# Sequence changes in a minibinder against a bacterial polysaccharide biosynthesis protein

The target was a polysaccharide biosynthesis protein from bacteria.

Target sequence: MNTMGATKLLSEKLFHQANHHVQNRGTVFCSVRFGNVLGSRGSVIPILFEQMMDGGPLTITDKNMTRFFMSIDDAAMLTLQSAAITKGGETFIFKMESLRLEELLHGFEEYATRHGLPRPAAVEVGKRPGEKLHEELTSPHETESLYEWGNLYAVLPDPAKHPEFRKVNLPRYQSDQAPLITTDTVVKIIERLHEEKKA

Starting binder sequence: DDDDDEIEVYNVDDDDDDIIEVLVFAKNKGPLKELLDPKTGKLKIRVKSDDDSVIFEFDDKEYELELEDGGLVITRID

Modelled complex:
Amino acid sequence: MNTMGATKLLSEKLFHQANHHVQNRGTVFCSVRFGNVLGSRGSVIPILFEQMMDGGPLTITDKNMTRFFMSIDDAAMLTLQSAAITKGGETFIFKMESLRLEELLHGFEEYATRHGLPRPAAVEVGKRPGEKLHEELTSPHETESLYEWGNLYAVLPDPAKHPEFRKVNLPRYQSDQAPLITTDTVVKIIERLHEEKKA
Amino acid sequence: DDDDDEIEVYNVDDDDDDIIEVLVFAKNKGPLKELLDPKTGKLKIRVKSDDDSVIFEFDDKEYELELEDGGLVITRID
């Protein structure tokens, strides 16, 4: 059995557990959706950091590509916030910042300059088949029924249960439309990764 | 059994590369709602973070939230 098959089996078991909880305990549930967690294992920033430390060029797909990002702190808070406000059946989407890959390169260049390292070369390798330039966190059906409150977007099955939320006209929620993470923010993330390696 | 956690999180299979989606189950959420800022909807809780995890306190219990296999896992740690 391959990894893909095992993952699908676990999801089916989780749906059975979800039905049990709802039926027997007065438990409600919602879905929470977000983009990549900054600096997580296997993500672009740690990969580029290792390339720079190895003296090789930084490889990126396309400098104009954008991706949604959030911190693990924000992911935790979104999850708990959603648990606090759910009445059942909602999809909550956290309003996120986005990272343009060109700014990522600038961040590594600035980090190298500040720390007396050679400026890294960069190589654009092009998109793989099926890769998108920008991420979308909503489907067309969802945007027709999208609501917002504070830092949340939501798909609400019963808007009357959530008077704090207001309907929003957002044809799509795409990473190139979100506020961009700055070069200085990228440098701070890189510095944090360096400190973790020393510990 | 009545010693189940008040908040349970289950990962959804992810066919898309860059999106994380989780199911959040909540019961007995009265204490959690008391920590909610009614204006912004944000929770007023203390968190500590290291590497790729967050530790928080809820209802006099300590929890760790971690990102594993492209999803979130909450574990009681006290």
């Amino acid at each position: 059995m391959n990894t893909m098959g095992a993952t699908k089996l676990l999801s089916e078991k989780l749906f059975h557990q979800a039905n049990h909880h709802v039926q027997n305990r007065g438990t409600v549930f919602c879905s929470v959706r977000f983009g990549n967690v900054l600096g997580s294992r296997g993500s672009v920033i740690p990969i580029l950091f290792e390339q720079m430390m190895d003296g090789g060029p930084l490889t990126i797909t396309d400098k104009n590509m954008t991706r949604f990002f959030m911190s693990i702190d924000d992911a935790a808070m979104l999850t708990l916030q959603s648990a606090a406000i759910t009445k059942g059946g909602e999809t909550f989407i956290f309003k996120m910042e986005s990272l343009r890959l060109e700014e990522l390169l600038h961040g590594f260049e600035e980090y190298a300059t500040r720390h007396g390292l050679p400026r890294p070369a960069a190589v654009e390798v092009g998109k793989r088949p099926g890769e998108k330039l920008h991420e979308e966190l909503t489907s067309p059906h969802e945007t027709e029924s999208l609501y917002e409150w504070g830092n949340l977007y939501a798909v609400l099955p019963d808007p009357a249960k959530h008077p704090e939320f207001r309907k929003v006209n957002l044809p799509r929620y795409q990473s190139d439309q979100a506020p961009l993470i700055t070069t200085d923010t990228v440098v701070k993330i890189i510095e944090r990764l360096h400190e973790e390696k020393k510990a | 059994d009545d010693d189940d956690d008040e908040i349970e999180v289950y990962n959804v299979d992810d066919d898309d590369d860059d999106i994380i989606e989780v199911l959040v189950f909540a019961k007995n959420k009265g204490p959690l709602k008391e920590l909610l800022d009614p204006k912004t909807g944000k929770l007023k809780i203390r968190v500590k973070s290291d590497d790729d995890s967050v530790i928080f306190e809820f209802d006099d219990k300590e929890y760790e939230l971690e990102l594993e296999d492209g999803g979130l896992v909450i574990t009681r740690i006290d």

All structures and effects on binding described here were predicted by a computational model, and none was measured.

## Round 1: D52E

The binder change D52E left predicted binding about the same, so the starting design remained the incumbent. D52, in a loop, only grazed target I72, and the longer glutamate grazed target R41 as well. It kept the negative charge but formed no salt bridge with that arginine.

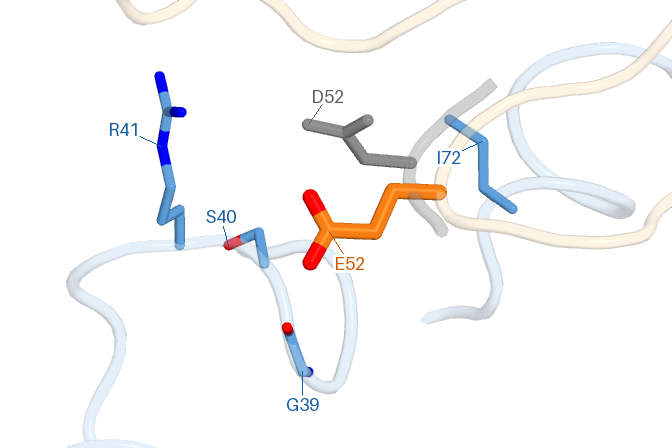
D52E near target G39, S40, R41 and I72, with the old side chain in gray, the new one in orange and target residues in blue. In every panel, a dashed line is a polar contact in that particular model; the text follows the consensus of the predictions, so the two can differ.

## Round 2: D52T

At the same position, D52T was neither favored nor disfavored by the calculation and was not kept. Threonine, like aspartate, made only glancing contact with target I72, suggesting that the charge mattered little here. Contacts gained elsewhere, including a backbone hydrogen bond between binder D18 and target N36, brought no net benefit.

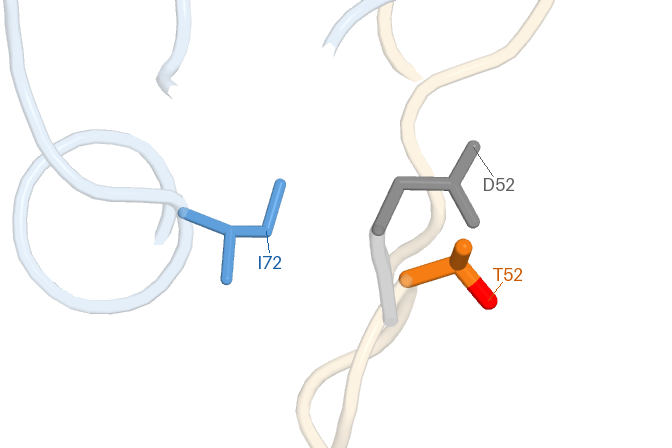
D52T beside target I72.

## Round 3: N11V and G41L

The variant carrying N11V and G41L was expected to be a weaker binder and was discarded. Binder N11, in the first strand, had no stable target contact, whereas the backbone of loop residue G41 hydrogen-bonded to target Q81. The variant could not be placed reliably on the target. Leucine may have disturbed a loop shape that depended on glycine, but neither change was tested alone.

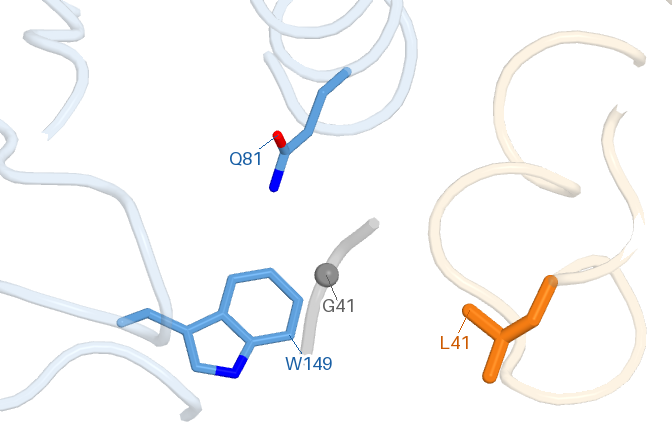
G41L near target Q81 and W149, with the variant superimposed on the earlier design's pose.

## Round 4: L65K

L65K had no appreciable effect on predicted affinity, and the incumbent stood. Both side chains at this fifth-strand position rested against target A76, lysine presumably through its methylene groups. Binder V22 gained contact with target F34, while binder L32, K33 and V54 lost contacts with target alanines.

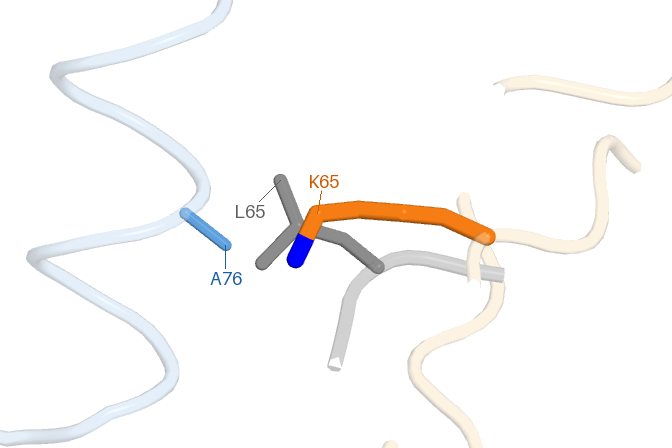
L65K beside target A76, with the old binder superimposed on the new pose.

## Round 5: E8A and L32F

Together, E8A and L32F were disfavored by the calculation and were dropped. Binder E8, in the first strand, had no persistent partner, but L32, in the helix, lay against target A83 and A84. A rigid aromatic ring may have been too bulky there. The variant's binding geometry was uncertain, however, and E8A could also have contributed.

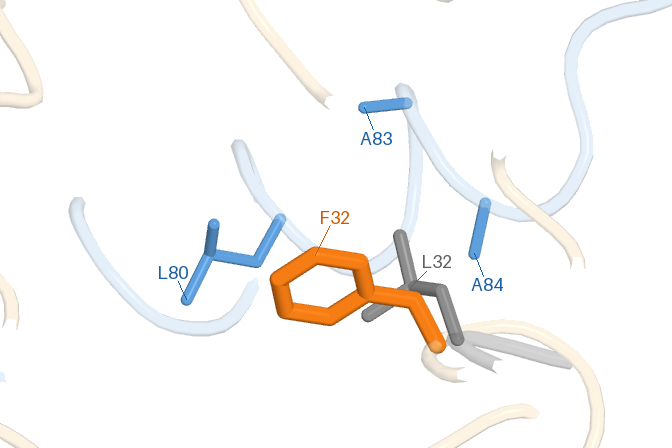
L32F with target L80, A83 and A84.

## Round 6: K33R

With K33R, the binder was predicted to bind more tightly, and this variant became the incumbent. Lysine in the binder helix had packed against target A84. Arginine kept that contact and added a hydrogen bond to the A84 backbone, although it too lay near the positive charge of target K87. Its guanidinium group is well suited to reaching a backbone carbonyl near a helix end, which plausibly explained the gain. Binder L67 also picked up contact with target S40.

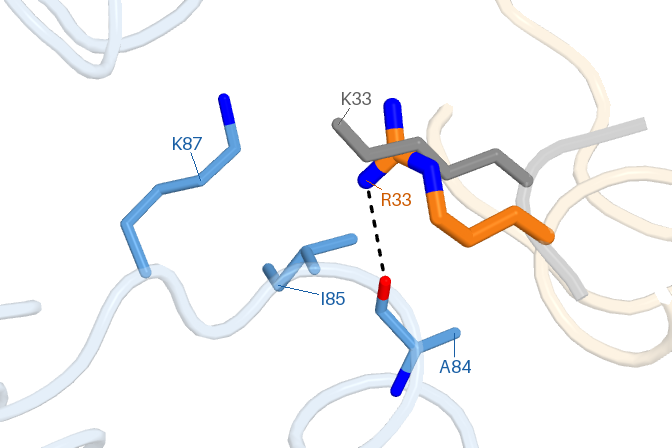
K33R with target A84, I85 and K87.

## Round 7: V22A

The predicted effect of V22A was neutral, and valine was retained. Position 22 lay in the binder's second strand, which paired with a target strand. Alanine preserved the backbone hydrogen bond to target V32, so the rest of the valine side chain appeared to add little.

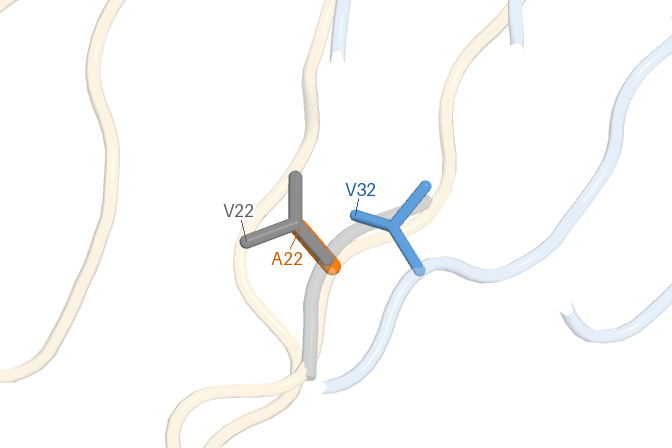
V22A opposite target V32.

## Round 8: A26V

A26V was expected to enhance affinity and was carried forward with K33R. Further along the second strand, both residues made a backbone hydrogen bond with target V28 and lay against target A83. No new partner explained the gain, and binder L67 lost its contact with target S40. Valine may have filled the nonpolar space more fully or steadied the strand, as β-branched residues often do.

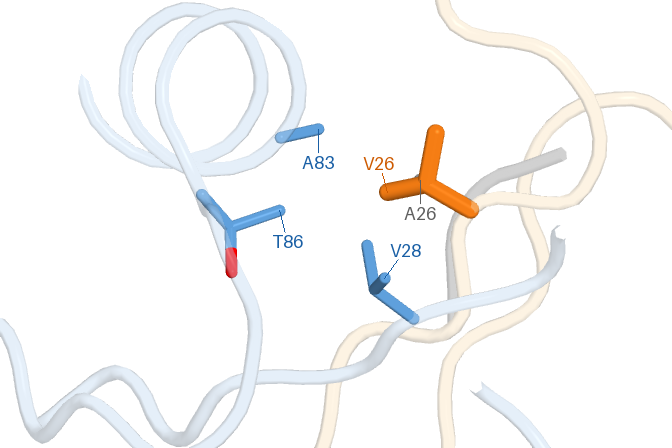
A26V with target V28, A83 and T86.

## Round 9: V22I and L23Q

Combining V22I with L23Q had a strongly negative predicted effect, and both were rejected. Binder I22 kept the backbone bond to target V32 and added packing against V32 and F34. Its neighbor L23 had covered target F15, F29 and S31, of which glutamine retained only F15. Among other shifts, binder V24 lost contact with target V32, and binder D51 lost a salt bridge to target R192. A polar amide on a largely aromatic patch, crowding at position 22, or both could have been responsible.

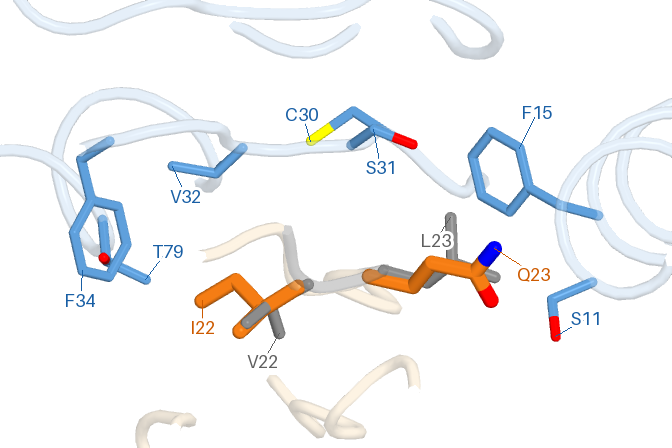
V22I and L23Q with target S11, F15, C30, S31, V32, F34 and T79.

## Round 10: Y10L and K29I

The variant with Y10L and K29I was predicted to bind about as well as the incumbent and did not replace it. In the first strand, L10 reached target L14, where tyrosine had made no lasting contact. In the helix, I29 exchanged lysine's hydrogen bond to the target T86 backbone for packing against A84 and T86. Binder L23 also lost contact with target F29, so gains and losses may have canceled.

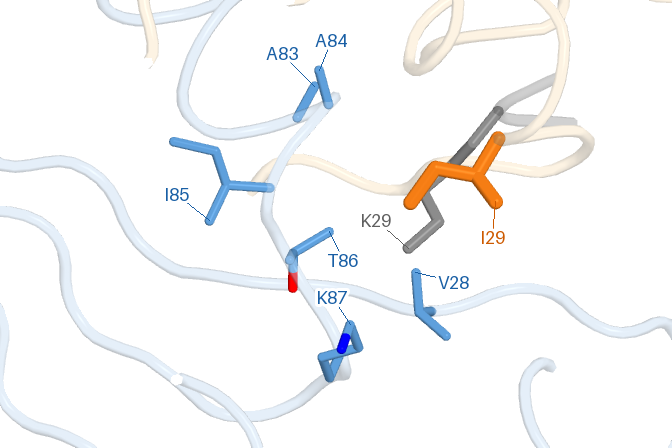
K29I with target V28, A83, A84, I85, T86 and K87.

## Round 11: V22I

On its own, V22I was expected to reduce affinity and was not adopted. Isoleucine again added contacts with target V32 and F34 while keeping the backbone bond, so the extra contact may have reflected crowding at the strand junction. The penalty was smaller than in round 9, suggesting that L23Q had added to the loss there.

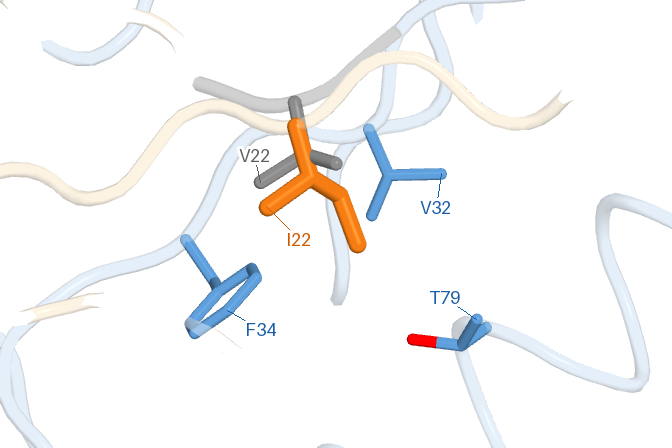
V22I with target V32, F34 and T79.

## Round 12: I20H

The I20H variant was predicted to bind more weakly and was set aside. Both residues at this second-strand position formed a backbone hydrogen bond with target F34 and packed against it, and binder V22 gained contact with F34. The contacts did not explain the loss, although partly burying a polar imidazole probably cost more than burying isoleucine.

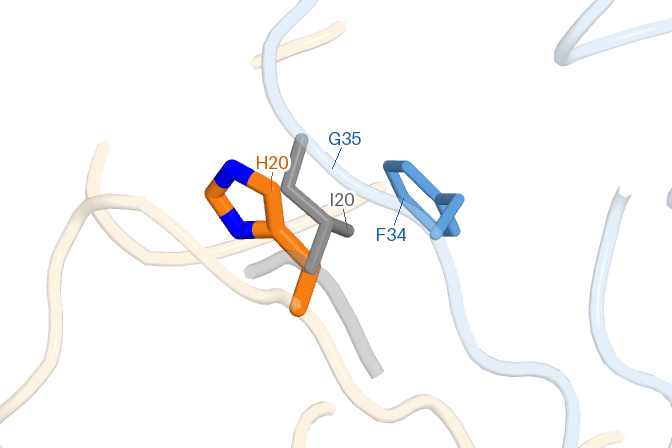
I20H beside target F34 and G35.

## Round 13: V22A

Tried again with V26 now present, V22A left the computed binding essentially unchanged, and the incumbent was kept. The backbone bond to target V32 persisted. Elsewhere, binder Y10 gained a hydrogen bond to target Q17, and binder V24 lost contact with target A83.

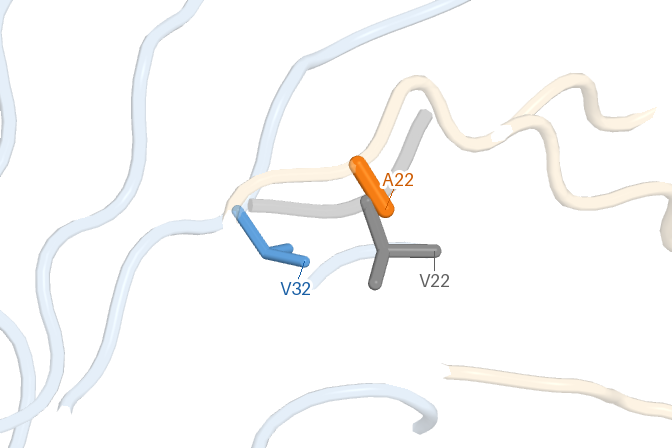
V22A next to target V32.

## Round 14: D50N and D51L

The pair D50N and D51L was favored by the calculation and entered the incumbent. Binder D50, in the third strand, had only brushed target I72, whereas N50 lay against target E196. In the adjoining loop, D51 had formed a salt bridge with target R192 but sat close to the negative E196. L51 gave up that bridge, packed against target G39, I189, R192, L193 and E196, and hydrogen-bonded to E196 through its backbone.

New hydrogen bonds also linked binder S49 to target R192 and binder D52 to target R41. Covering nonpolar surface and relieving charge repulsion were likely reasons for the gain, but the shares of the two changes were not separated.

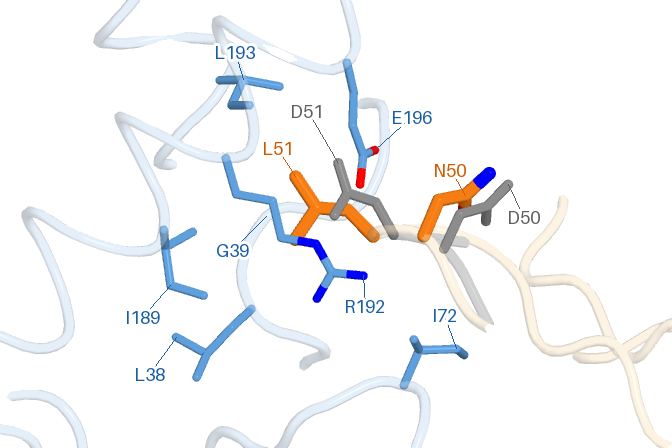
D50N and D51L with target L38, G39, I72, I189, R192, L193 and E196.

## Round 15: V22A

In the background containing N50 and L51, V22A had a positive predicted effect and was adopted. Alanine again kept the backbone bond to target V32, while contacts were lost between binder D52 and target S40 and between binder L72 and target T79. These differences offered no clear explanation. Since the same change had been neutral twice, the smaller side chain may have helped only once the loop at position 51 had engaged the target differently.

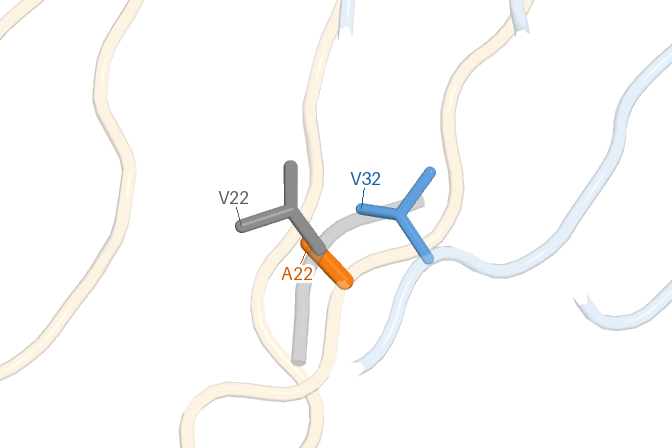
V22A and target V32.

## Round 16: L23I

L23I made little difference to the expected affinity, so leucine stayed. Binder L23 contacted target L14, F29 and S31, whereas isoleucine contacted F15 and F29. This patch seemed to accept either aliphatic shape, in contrast to the apparent cost of glutamine.

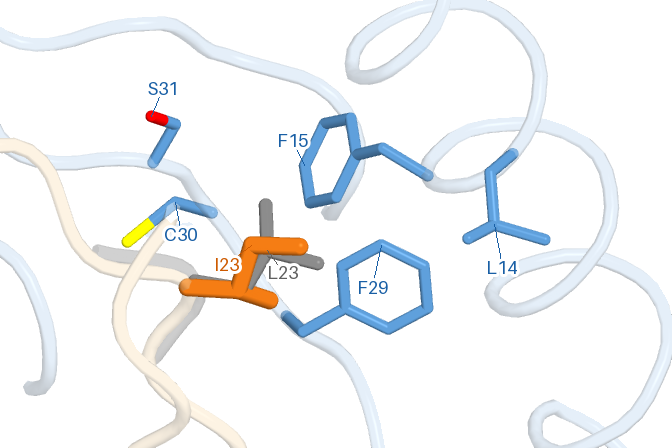
L23I with target L14, F15, F29, C30 and S31.

## Round 17: V24Y

The V24Y variant was expected to be a much weaker binder and was rejected. Tyrosine kept this second-strand position's backbone bond to target C30 and its packing against V32, and it also reached T79. However, binder D18 lost its hydrogen bond to target N36 and its packing against R67, and binder E21 came near the like charge of target E12. The large ring probably fitted poorly between the target's strand and helix, displacing other parts of the binder.

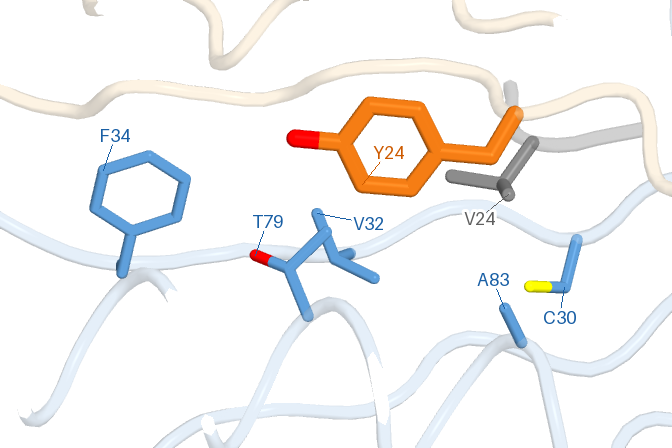
V24Y with target C30, V32, F34, T79 and A83.

## The final design

The best design was the incumbent from round 15, which carried V22A, A26V, K33R, D50N and D51L. It was predicted to bind far more tightly than the starting design, and its interface was modeled with confidence.

Final binder sequence: DDDDDEIEVYNVDDDDDDIIEALVFVKNKGPLRELLDPKTGKLKIRVKSNLDSVIFEFDDKEYELELEDGGLVITRID

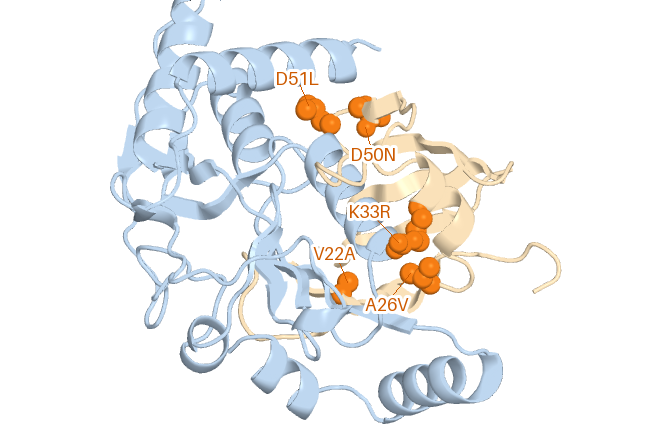
The final complex, with the target in pale blue, the binder in pale orange and side chains that differ from the start as orange spheres.

## What the predictions favored

The modeled interface centered on strand pairing, with binder positions 20, 22, 24 and 26 making backbone hydrogen bonds to target F34, V32, C30 and V28, respectively. The predictions favored nonpolar side chains sized to each site: isoleucine over histidine at 20, alanine or valine over isoleucine at 22, valine over tyrosine at 24, and valine over alanine at 26. On the strand's other face, leucine or isoleucine at 23 suited the patch around target F29. Binder D18 and E21 formed salt bridges with target R67 and R33, although neither was varied.

Beside the strand, binder L32, L36, L43, I45, V54, F56 and L65 covered the target helix running from I72 to I85, and arginine at 33 was preferred to lysine, probably for its bond to the target A84 backbone. Near target I189, L193 and E196, the calculation favored a neutral residue at 50 together with a hydrophobic one at 51 over two aspartates. Binder positions 52 and 65 tolerated the substitutions tried.

The predictions argued against extra bulk at binder positions 22 and 24 and against polar side chains at 20 and probably 23. Enlarging L32 or replacing G41 was also suspect, though each was tested only alongside another change. Along the paired strand, a compact side chain that fitted its site was favored over a larger one that merely touched more of the target.